Target: Phage Tail Tape Measure protein, from Enterobacteriaceae.

Target sequence: MSGTQAILGLDKGDDKLAAIRQQARDIGATTAFSPGDVARTQTTLARSGYNADDVLAATGSTVNLSLAADVDIAEAADIITNMQSAFNLPTTEIERVADVMTKGFTSSNTGLVDLGEAMKYVAPIAEAAGASIEDTTAMLGILADNGIKGSMAGTGASAIFNRLQAPMGKAVEAI

Starting binder, a 69-residue minibinder: MKLSKKAKKLIKILLANLVANKNLSEKKIRRIARKFFEYIQKREGLSKEDIDELVKKIADKILKLRKKQ

Predicted structure:
Amino acid sequence: MSGTQAILGLDKGDDKLAAIRQQARDIGATTAFSPGDVARTQTTLARSGYNADDVLAATGSTVNLSLAADVDIAEAADIITNMQSAFNLPTTEIERVADVMTKGFTSSNTGLVDLGEAMKYVAPIAEAAGASIEDTTAMLGILADNGIKGSMAGTGASAIFNRLQAPMGKAVEAI
Amino acid sequence: MKLSKKAKKLIKILLANLVANKNLSEKKIRRIARKFFEYIQKREGLSKEDIDELVKKIADKILKLRKKQ
């Protein structure tokens, strides 16, 4: 059932493969998610470049984020891995990413999906500017509290950022 | 007033968002800016008076940048 073994190149008797399979069963037994849903999520993480240890750690963080936000586990996995990649963070930082996303949507007027959509456009700009995922999330939360959320927070800003960099730079330096 | 390089980079992103949202009232622009400066207040060493001045300045700059658009 799991593609994780194939992607990670794990032998049939490998202790890490056994641990991955046991995690899916344990999560399935203690949540509303089926073991199959968890196994598919583990496969998605492996495809994103997570090694066996990182898959085990990231699966737990993904389940917690999914439960906190009341979103599908596969969608939570996509959001968390996209954020990790966009901010150029190593896969070992996935718990930090999950914590930031959780704090962002629980402390502001955004949902996890809207926050993820906003980050799709803002994260590349923020990463290039050297802004942390924490500060970027806080700024998006402030915008969301004032009605600017989801793709609204990102698409127009990208265009303005690219076209008006010099005038904006002058404006920031003047203050 | 001397904001850190990291703060200035975040302000550019914030400014782009506020300029892009052409229908924002000046009142709402000021509210957003104030919350952002309050978020960075401690680590940037900003007084309440600093924040009042920054909010006024950034609102003026956003409105001017909208005209260039």
């Amino acid at each position: 059932m799991s593609g994780t073994q194939a992607i990670l190149g794990l032998d049939k008797g490998d202790d890490k493969l056994a641990a991955i399979r046991q995690q899916a069963r344990d999560i399935g037994a203690t949540t509303a998610f089926s073991p199959g849903d968890v196994a598919r999520t583990q496969t998605t993480l492996a495809r994103s470049g997570y090694n066996a240890d990182d898959v085990l750690a990231a699966t737990g963080s993904t389940v917690n984020l999914s439960l906190a936000a009341d979103v599908d586990i596969a969608e939570a996995a996509d959001i968390i891995t996209n954020m990790q990649s966009a901010f150029n963070l190593p896969t070992t930082e996935i718990e930090r990413v999950a914590d930031v996303m959780t704090k962002g949507f629980t402390s502001s007027n955004t949902g996890l999906v809207d926050l993820g959509e906003a980050m799709k456009y803002v994260a590349p700009i923020a990463e290039a500017a050297g802004a942390s995922i924490e500060d970027t999330t806080a700024m998006l939360g402030i915008l969301a509290d004032n009605g600017i959320k989801g793709s609204m927070a990102g698409t127009g800003a990208s265009a303005i950022f690219n076209r008006l960099q010099a005038p904006m730079g002058k404006a920031v330096e003047a203050i | 007033m001397k904001l850190s390089k990291k703060a200035k980079k975040l302000i550019k992103i914030l400014l782009a968002n506020l300029v892009a949202n052409k229908n924002l009232s000046e009142k709402k622009i000021r509210r957003i800016a104030r919350k952002f400066f309050e978020y960075i207040q401690k680590r940037e060493g900003l007084s309440k008076e600093d924040i009042d001045e920054l909010v006024k300045k950034i609102a003026d700059k956003i409105l001017k940048l909208r005209k260039k658009q």

All structures and binding outcomes below were computed, not measured, and any of them could be wrong.

## Trial 1: K28R, K61Y

Following K28R and K61Y, this binder was predicted to bind the target about as strongly as before, so the starting design remained the running best. K28, on helix 2 of the binder, had lain against the target's N146; R28 kept that contact and added an H-bond to the same residue. K61, on helix 3, had rested on the target's A171, and Y61 reached M168 as well. Nearby, however, the binder's L65 lost its contacts with P167 and M168. The gains and losses may simply have offset each other.

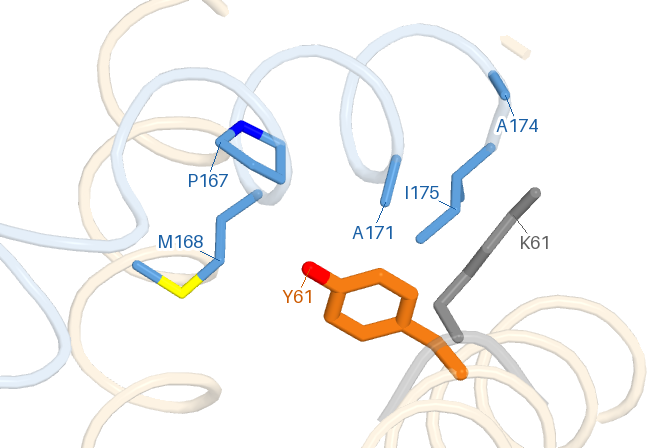
Close-up of K61Y, with the old side chain in gray, the new one in orange and target residues P167, M168, A171, A174 and I175 in blue. Here and below, any dashes link polar atoms that lie close in one sampled model; a bond that most other predictions lack is treated as absent in the text.

## Trial 2: K9E, A16Q

Logged K9E and A16Q. Predicted affinity for the target: much worsened, and the running best was kept. Both substitutions were on helix 1. K9 had made an H-bond to the backbone of the target's A129; E9 lost it, though it still touched A129 and also met I125. A16 had sat among A157, I160, F161 and M168 of the target. Q16 kept F161 and M168 and added L164, but lost A157 and I160. A likely reason is that a longer, polar side chain suited this small, mostly nonpolar pocket poorly, although the charge reversal at position 9 could have contributed.

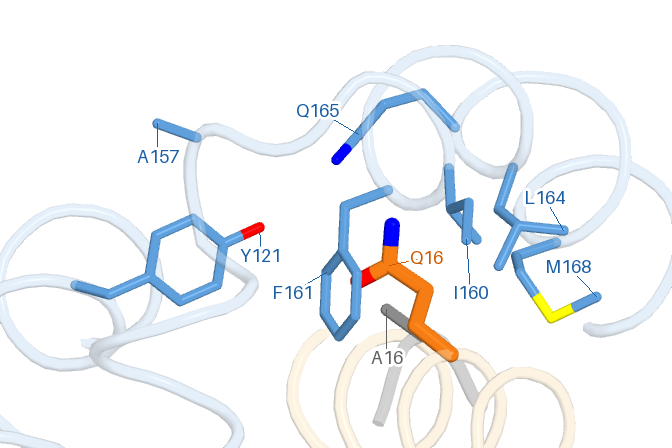
Close-up of A16Q, with target residues Y121, A157, I160, F161, L164, Q165 and M168.

## Trial 3: L24P, R31V

L24P with R31V, applied to this binder, was predicted to yield a far looser binder of the target, so it was not carried forward. L24 lay in the loop between helices 1 and 2, against the target's I148, and P24 held the same contact. On helix 2, R31 had made an H-bond to N146 of the target; V31, whose side chain cannot form one, made only slight contact there. The contacts alone did not account for so large a drop. Proline's rigidity may have disturbed the loop, but that is an inference.

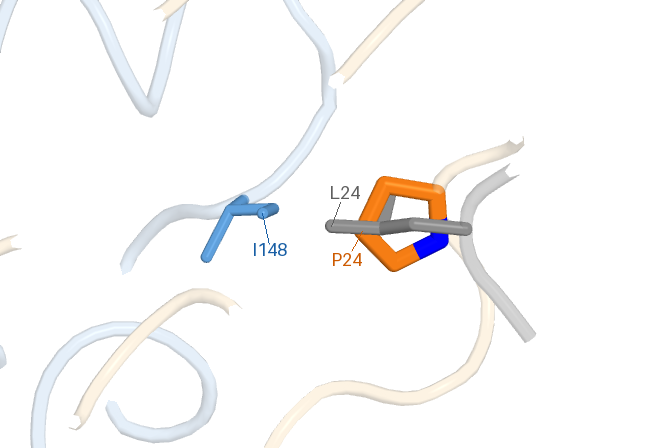
Close-up of L24P, with target residue I148.

## Trial 4: N17E, A20G, L54G

Benchmarked against the running best, the N17E, A20G, L54G variant was predicted to rank lower for binding, and the running best stood. On helix 1, E17 still touched L143 and A157 of the target, but its H-bond moved from the backbone of A153 to that of G154. G20 nearly lost the contact A20 had made with G156. On helix 3, G54 nearly lost the contact L54 had made with I175, although the binder's I58 now reached that residue. The two glycines probably cost the most obvious packing, since glycine has no side chain to offer, but the trial did not separate them from N17E.

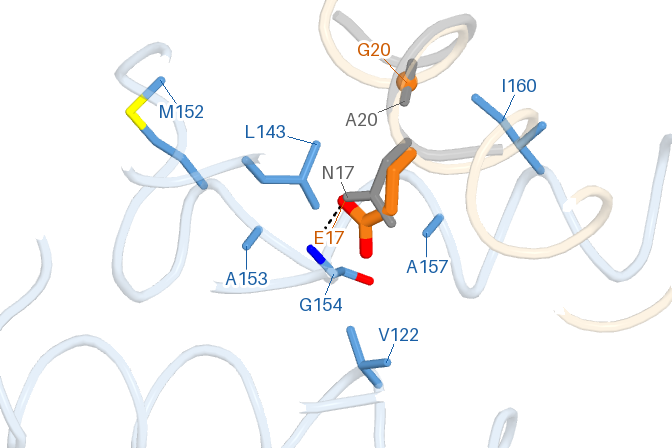
Close-up of N17E and A20G, with target residues V122, L143, M152, A153, G154, A157 and I160.

## Trial 5: L18F, F36V

The binder with L18F and F36V was expected to bind the target far less avidly than the running best, which was left unchanged. L18, on helix 1, had only brushed the target's L143 and I148, and F18 made no lasting contact at all. F36, on helix 2, had grazed I142; V36 settled against it more firmly. Elsewhere the binder's A16 lost I160 and M168. With one of the substituted positions making better contact and the other having had little to lose, the local contacts did not explain the size of the drop.

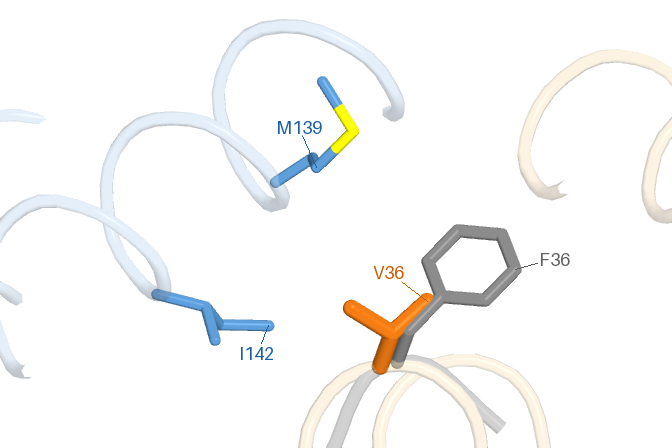
Close-up of F36V, with target residues M139 and I142.

## Trial 6: K8H, N21W, L54M

In our computational screen, K8H, N21W and L54M together were predicted to weaken binding greatly, and the variant was set aside. K8, on helix 1, had paired its charge with the target's E173 while lying against V172; H8 kept only V172. In the loop, W21 held N21's contact with I148 and added both packing and a backbone H-bond at M152. M54, on helix 3, still touched I175. The lost salt bridge is the clearest candidate reason, because histidine is largely uncharged near neutral pH, but the three changes came together.

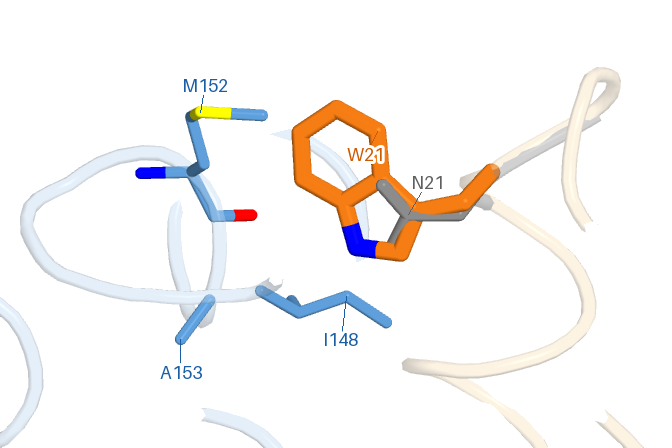
Close-up of N21W, with target residues I148, M152 and A153.

## Trial 7: K9R, F36L, K61Q

Following K9R, F36L and K61Q, this binder was predicted to bind the target more strongly, and it became the running best. On helix 1, R9 retained K9's H-bond to the backbone of the target's A129 and added contact with G130. On helix 2, L36 lay against both M139 and I142, where F36 had only grazed I142. On helix 3, Q61 kept K61's contact with A171. The binder's K12 also gained an H-bond to Q165. Leucine's nonpolar side chain probably suited M139 and I142, though the share due to each substitution is unknown.

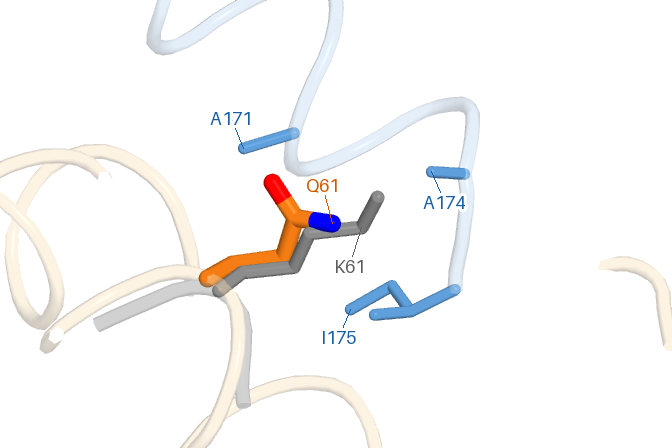
Close-up of K61Q, with target residues A171, A174 and I175.

## Trial 8: L10V, N17V

Logged L10V and N17V. Predicted affinity for the target: improved, and this variant became the running best. Both positions were on helix 1. V10 kept L10's contacts with D135 and M139 of the target despite being smaller. N17 had touched L143 and made an H-bond to the backbone of A153; V17 kept L143 and replaced the H-bond with packing against A153. R9 of the binder gave up its H-bond to A129 but reached A131. The gain may reflect a nonpolar side chain at position 17 matching nonpolar neighbors, although L10V was not tested apart from it.

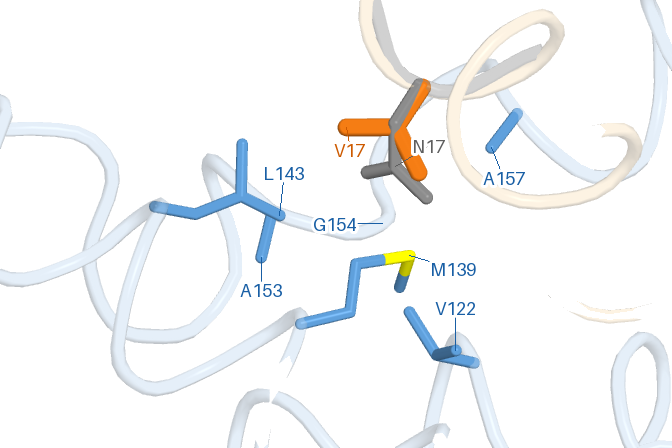
Close-up of N17V, with target residues V122, M139, L143, A153, G154 and A157.

## Trial 9: A20F, L36A, L54F

A20F, L36A and L54F, applied to this binder, were predicted to yield a far looser binder of the target, and the running best held. On helix 1, F20 kept A20's contact with G156 and added I160. On helix 2, A36 still touched M139 but no longer reached I142. F54, on helix 3, stayed against I175. The binder's I13 and L14 both lost M139. Phenylalanine may have been too bulky for the space alanine had filled beside G156, but the shortened side chain at position 36 is an equally open explanation.

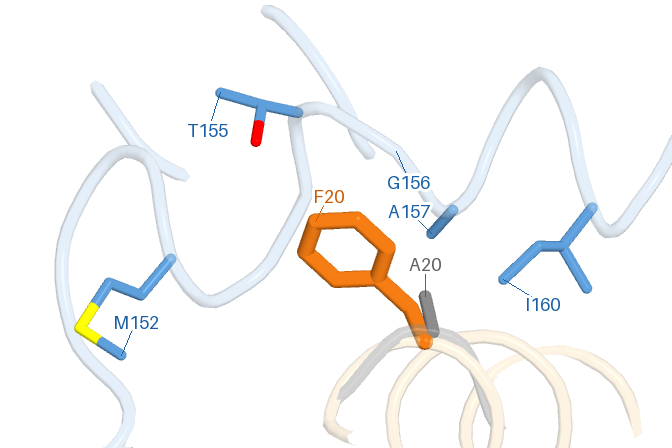
Close-up of A20F, with target residues M152, T155, G156, A157 and I160.

## Trial 10: N21I, Q61M

Benchmarked against the running best, the N21I, Q61M variant was predicted to rank far lower for binding and was not adopted. In the running best, the loop residue N21 made an H-bond to the backbone of the target's M152. I21 packed against I148 instead, its side chain being unable to form an H-bond. On helix 3, M61 kept A171 and added I175. Helix 1 also lost contacts: K12 with V172, A16 with I160 and V17 with L143. The missing H-bond may have mattered, but the effect of Q61M was not isolated.

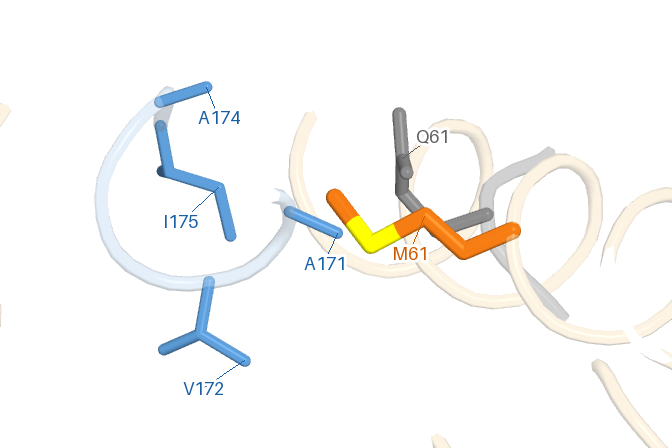
Close-up of Q61M, with target residues A171, V172, A174 and I175.

## Trial 11: L3E, V10A, K68Y

The binder with L3E, V10A and K68Y was expected to bind the target far less avidly than the running best, which stayed in place. L3, near the start of the binder, had touched the target's I175; E3 touched nothing steadily. On helix 1, A10 kept M139 but lost D135. On helix 3, Y68 lost K68's contact with P167. K8's salt bridge with E173 and R9's contacts with G130 and A131 also disappeared. One plausible contributor was the acidic side chain at position 3, a poor match for nonpolar I175.

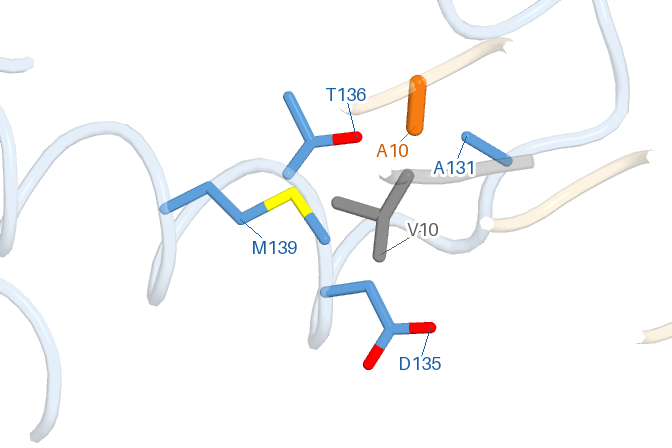
Close-up of V10A, with target residues A131, D135, T136 and M139.

## Trial 12: V10T, K12Y, I13P

In our computational screen, V10T, K12Y and I13P together were predicted to weaken binding greatly, so the running best was retained. All three substitutions fell on helix 1. T10 kept the target's D135 and M139 and added an H-bond to D135. Y12 held F161, M168 and V172, added A129, and made its H-bond to the backbone of Q165 rather than to its side chain. P13 kept A126 and gained I125, but lost A129 and M139. Proline is the likeliest cause, since it disrupts helices, though the other two changes were not tested without it.

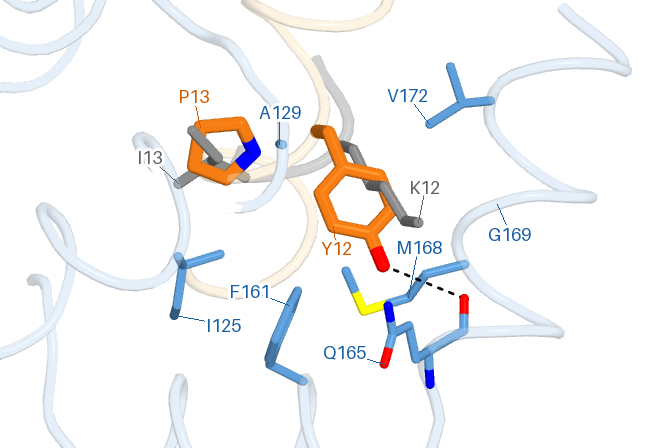
Close-up of K12Y and I13P, with target residues I125, A129, F161, Q165, M168, G169 and V172.

## Trial 13: K35I, Q69R

Following K35I and Q69R, this binder was predicted to bind the target far more weakly, and the running best was unchanged. I35, on helix 2, stayed against the target's I142 as K35 had, and R69, at the end of the binder, stayed against I160 as Q69 had. Q61 gained I175, while I13 lost A129. These small shifts did not explain the large predicted loss.

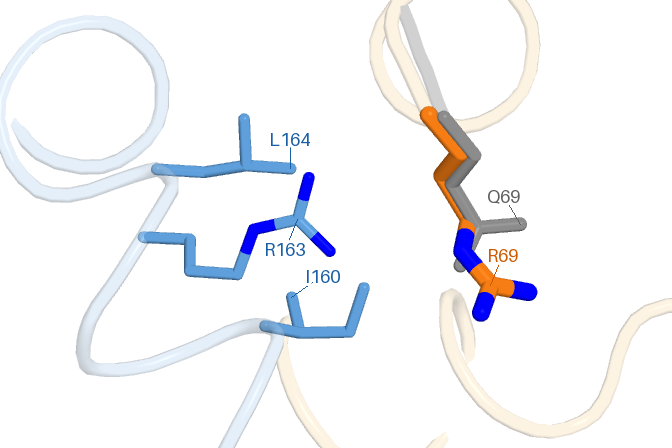
Close-up of Q69R, with target residues I160, R163 and L164.

## Trial 14: L24V, L36K, L65A

Logged L24V, L36K and L65A. Predicted affinity for the target: much worsened, and the variant was dropped. V24, in the loop, kept the target's I148. On helix 2, K36 lost L36's packing against M139 and only skimmed I142 and D135. On helix 3, A65 lost P167 and M168 and barely met L164. Placing a charged side chain beside nonpolar M139 and I142 probably hurt, with the truncation at position 65 a second possible cause.

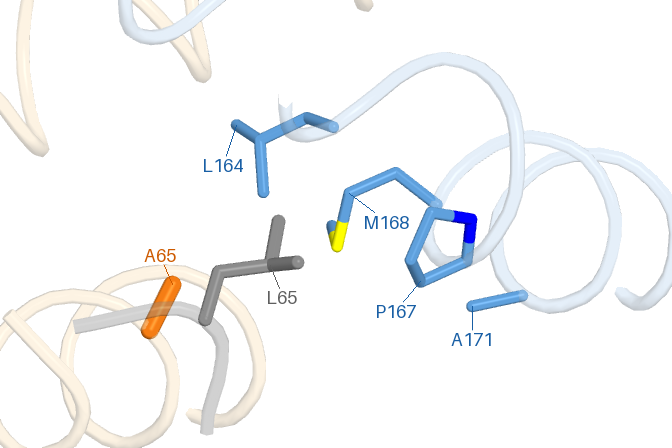
Close-up of L65A, with target residues L164, P167, M168 and A171.

## Trial 15: L15I, R31K

L15I with R31K, applied to this binder, was predicted to yield a binder of the target roughly equivalent to the running best, which therefore stood. On helix 1, L15 had only grazed M168, A171 and V172; I15 packed against M168. On helix 2, K31 lost R31's H-bond to N146 and hardly touched it. Lysine did preserve the positive charge, which may have helped. The result also suggests that losing this H-bond need not be costly, so it may not explain the drop seen with R31V.

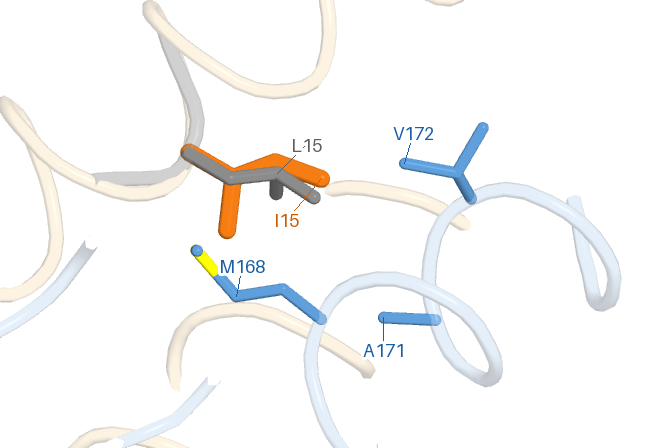
Close-up of L15I, with target residues M168, A171 and V172.

## Final design

The best design overall was the variant from trial 8, carrying K9R, L10V, N17V, F36L and K61Q. It was predicted to bind better than the starting binder.

Final binder sequence: MKLSKKAKRVIKILLAVLVANKNLSEKKIRRIARKLFEYIQKREGLSKEDIDELVKKIADQILKLRKKQ

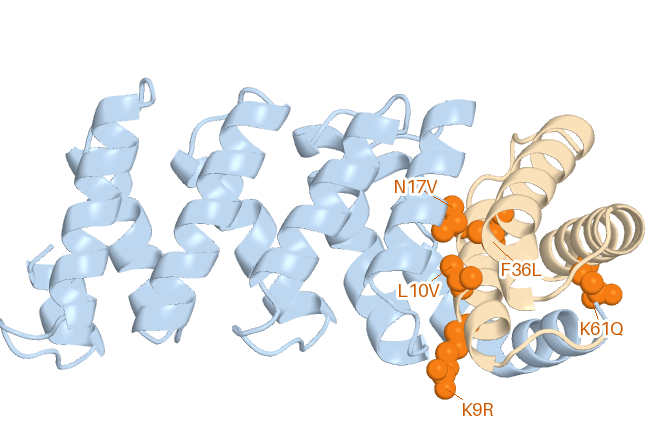
The whole final complex, with the target in pale blue, the binder in pale orange and the side chains that differ from the start as orange spheres.

## What this target wants from a binder

The predictions favored a mostly nonpolar helix 1 with charged or polar groups at its edges. Valine at position 10 met the target's D135 and M139, and valine at 17 met L143 and A153. Both arrived in one improved variant, while alanine or threonine at 10 and glutamate at 17 appeared only in weaker ones. Small alanines at 16 and 20 fitted near I160 and G156; glutamine at 16, and glycine or phenylalanine at 20, came with losses. Isoleucine at 13 touched A126, A129 and M139, and proline there is best avoided.

On helix 2, leucine at 36 was favored against M139 and I142, where valine, alanine and lysine all featured in far weaker variants. On helix 3, leucines at 54 and 65 covered I175 and the P167 and M168 pair, and every replacement tried at either position came with a loss.

Among the polar contacts, the predictions favored keeping lysine at 8 to pair with E173, a basic residue at 9 near A129 and G130, and asparagine at 21 by the backbone of M152. Y39 and R43, both contacting D135, were never varied, so their importance is untested. Position 61 tolerated tyrosine and glutamine, and position 31 tolerated lysine.

Most of these lessons come from substitutions made together, so each is a lead to test singly. Several large predicted losses came with nearly intact contacts, a reminder that a preserved contact does not guarantee preserved binding.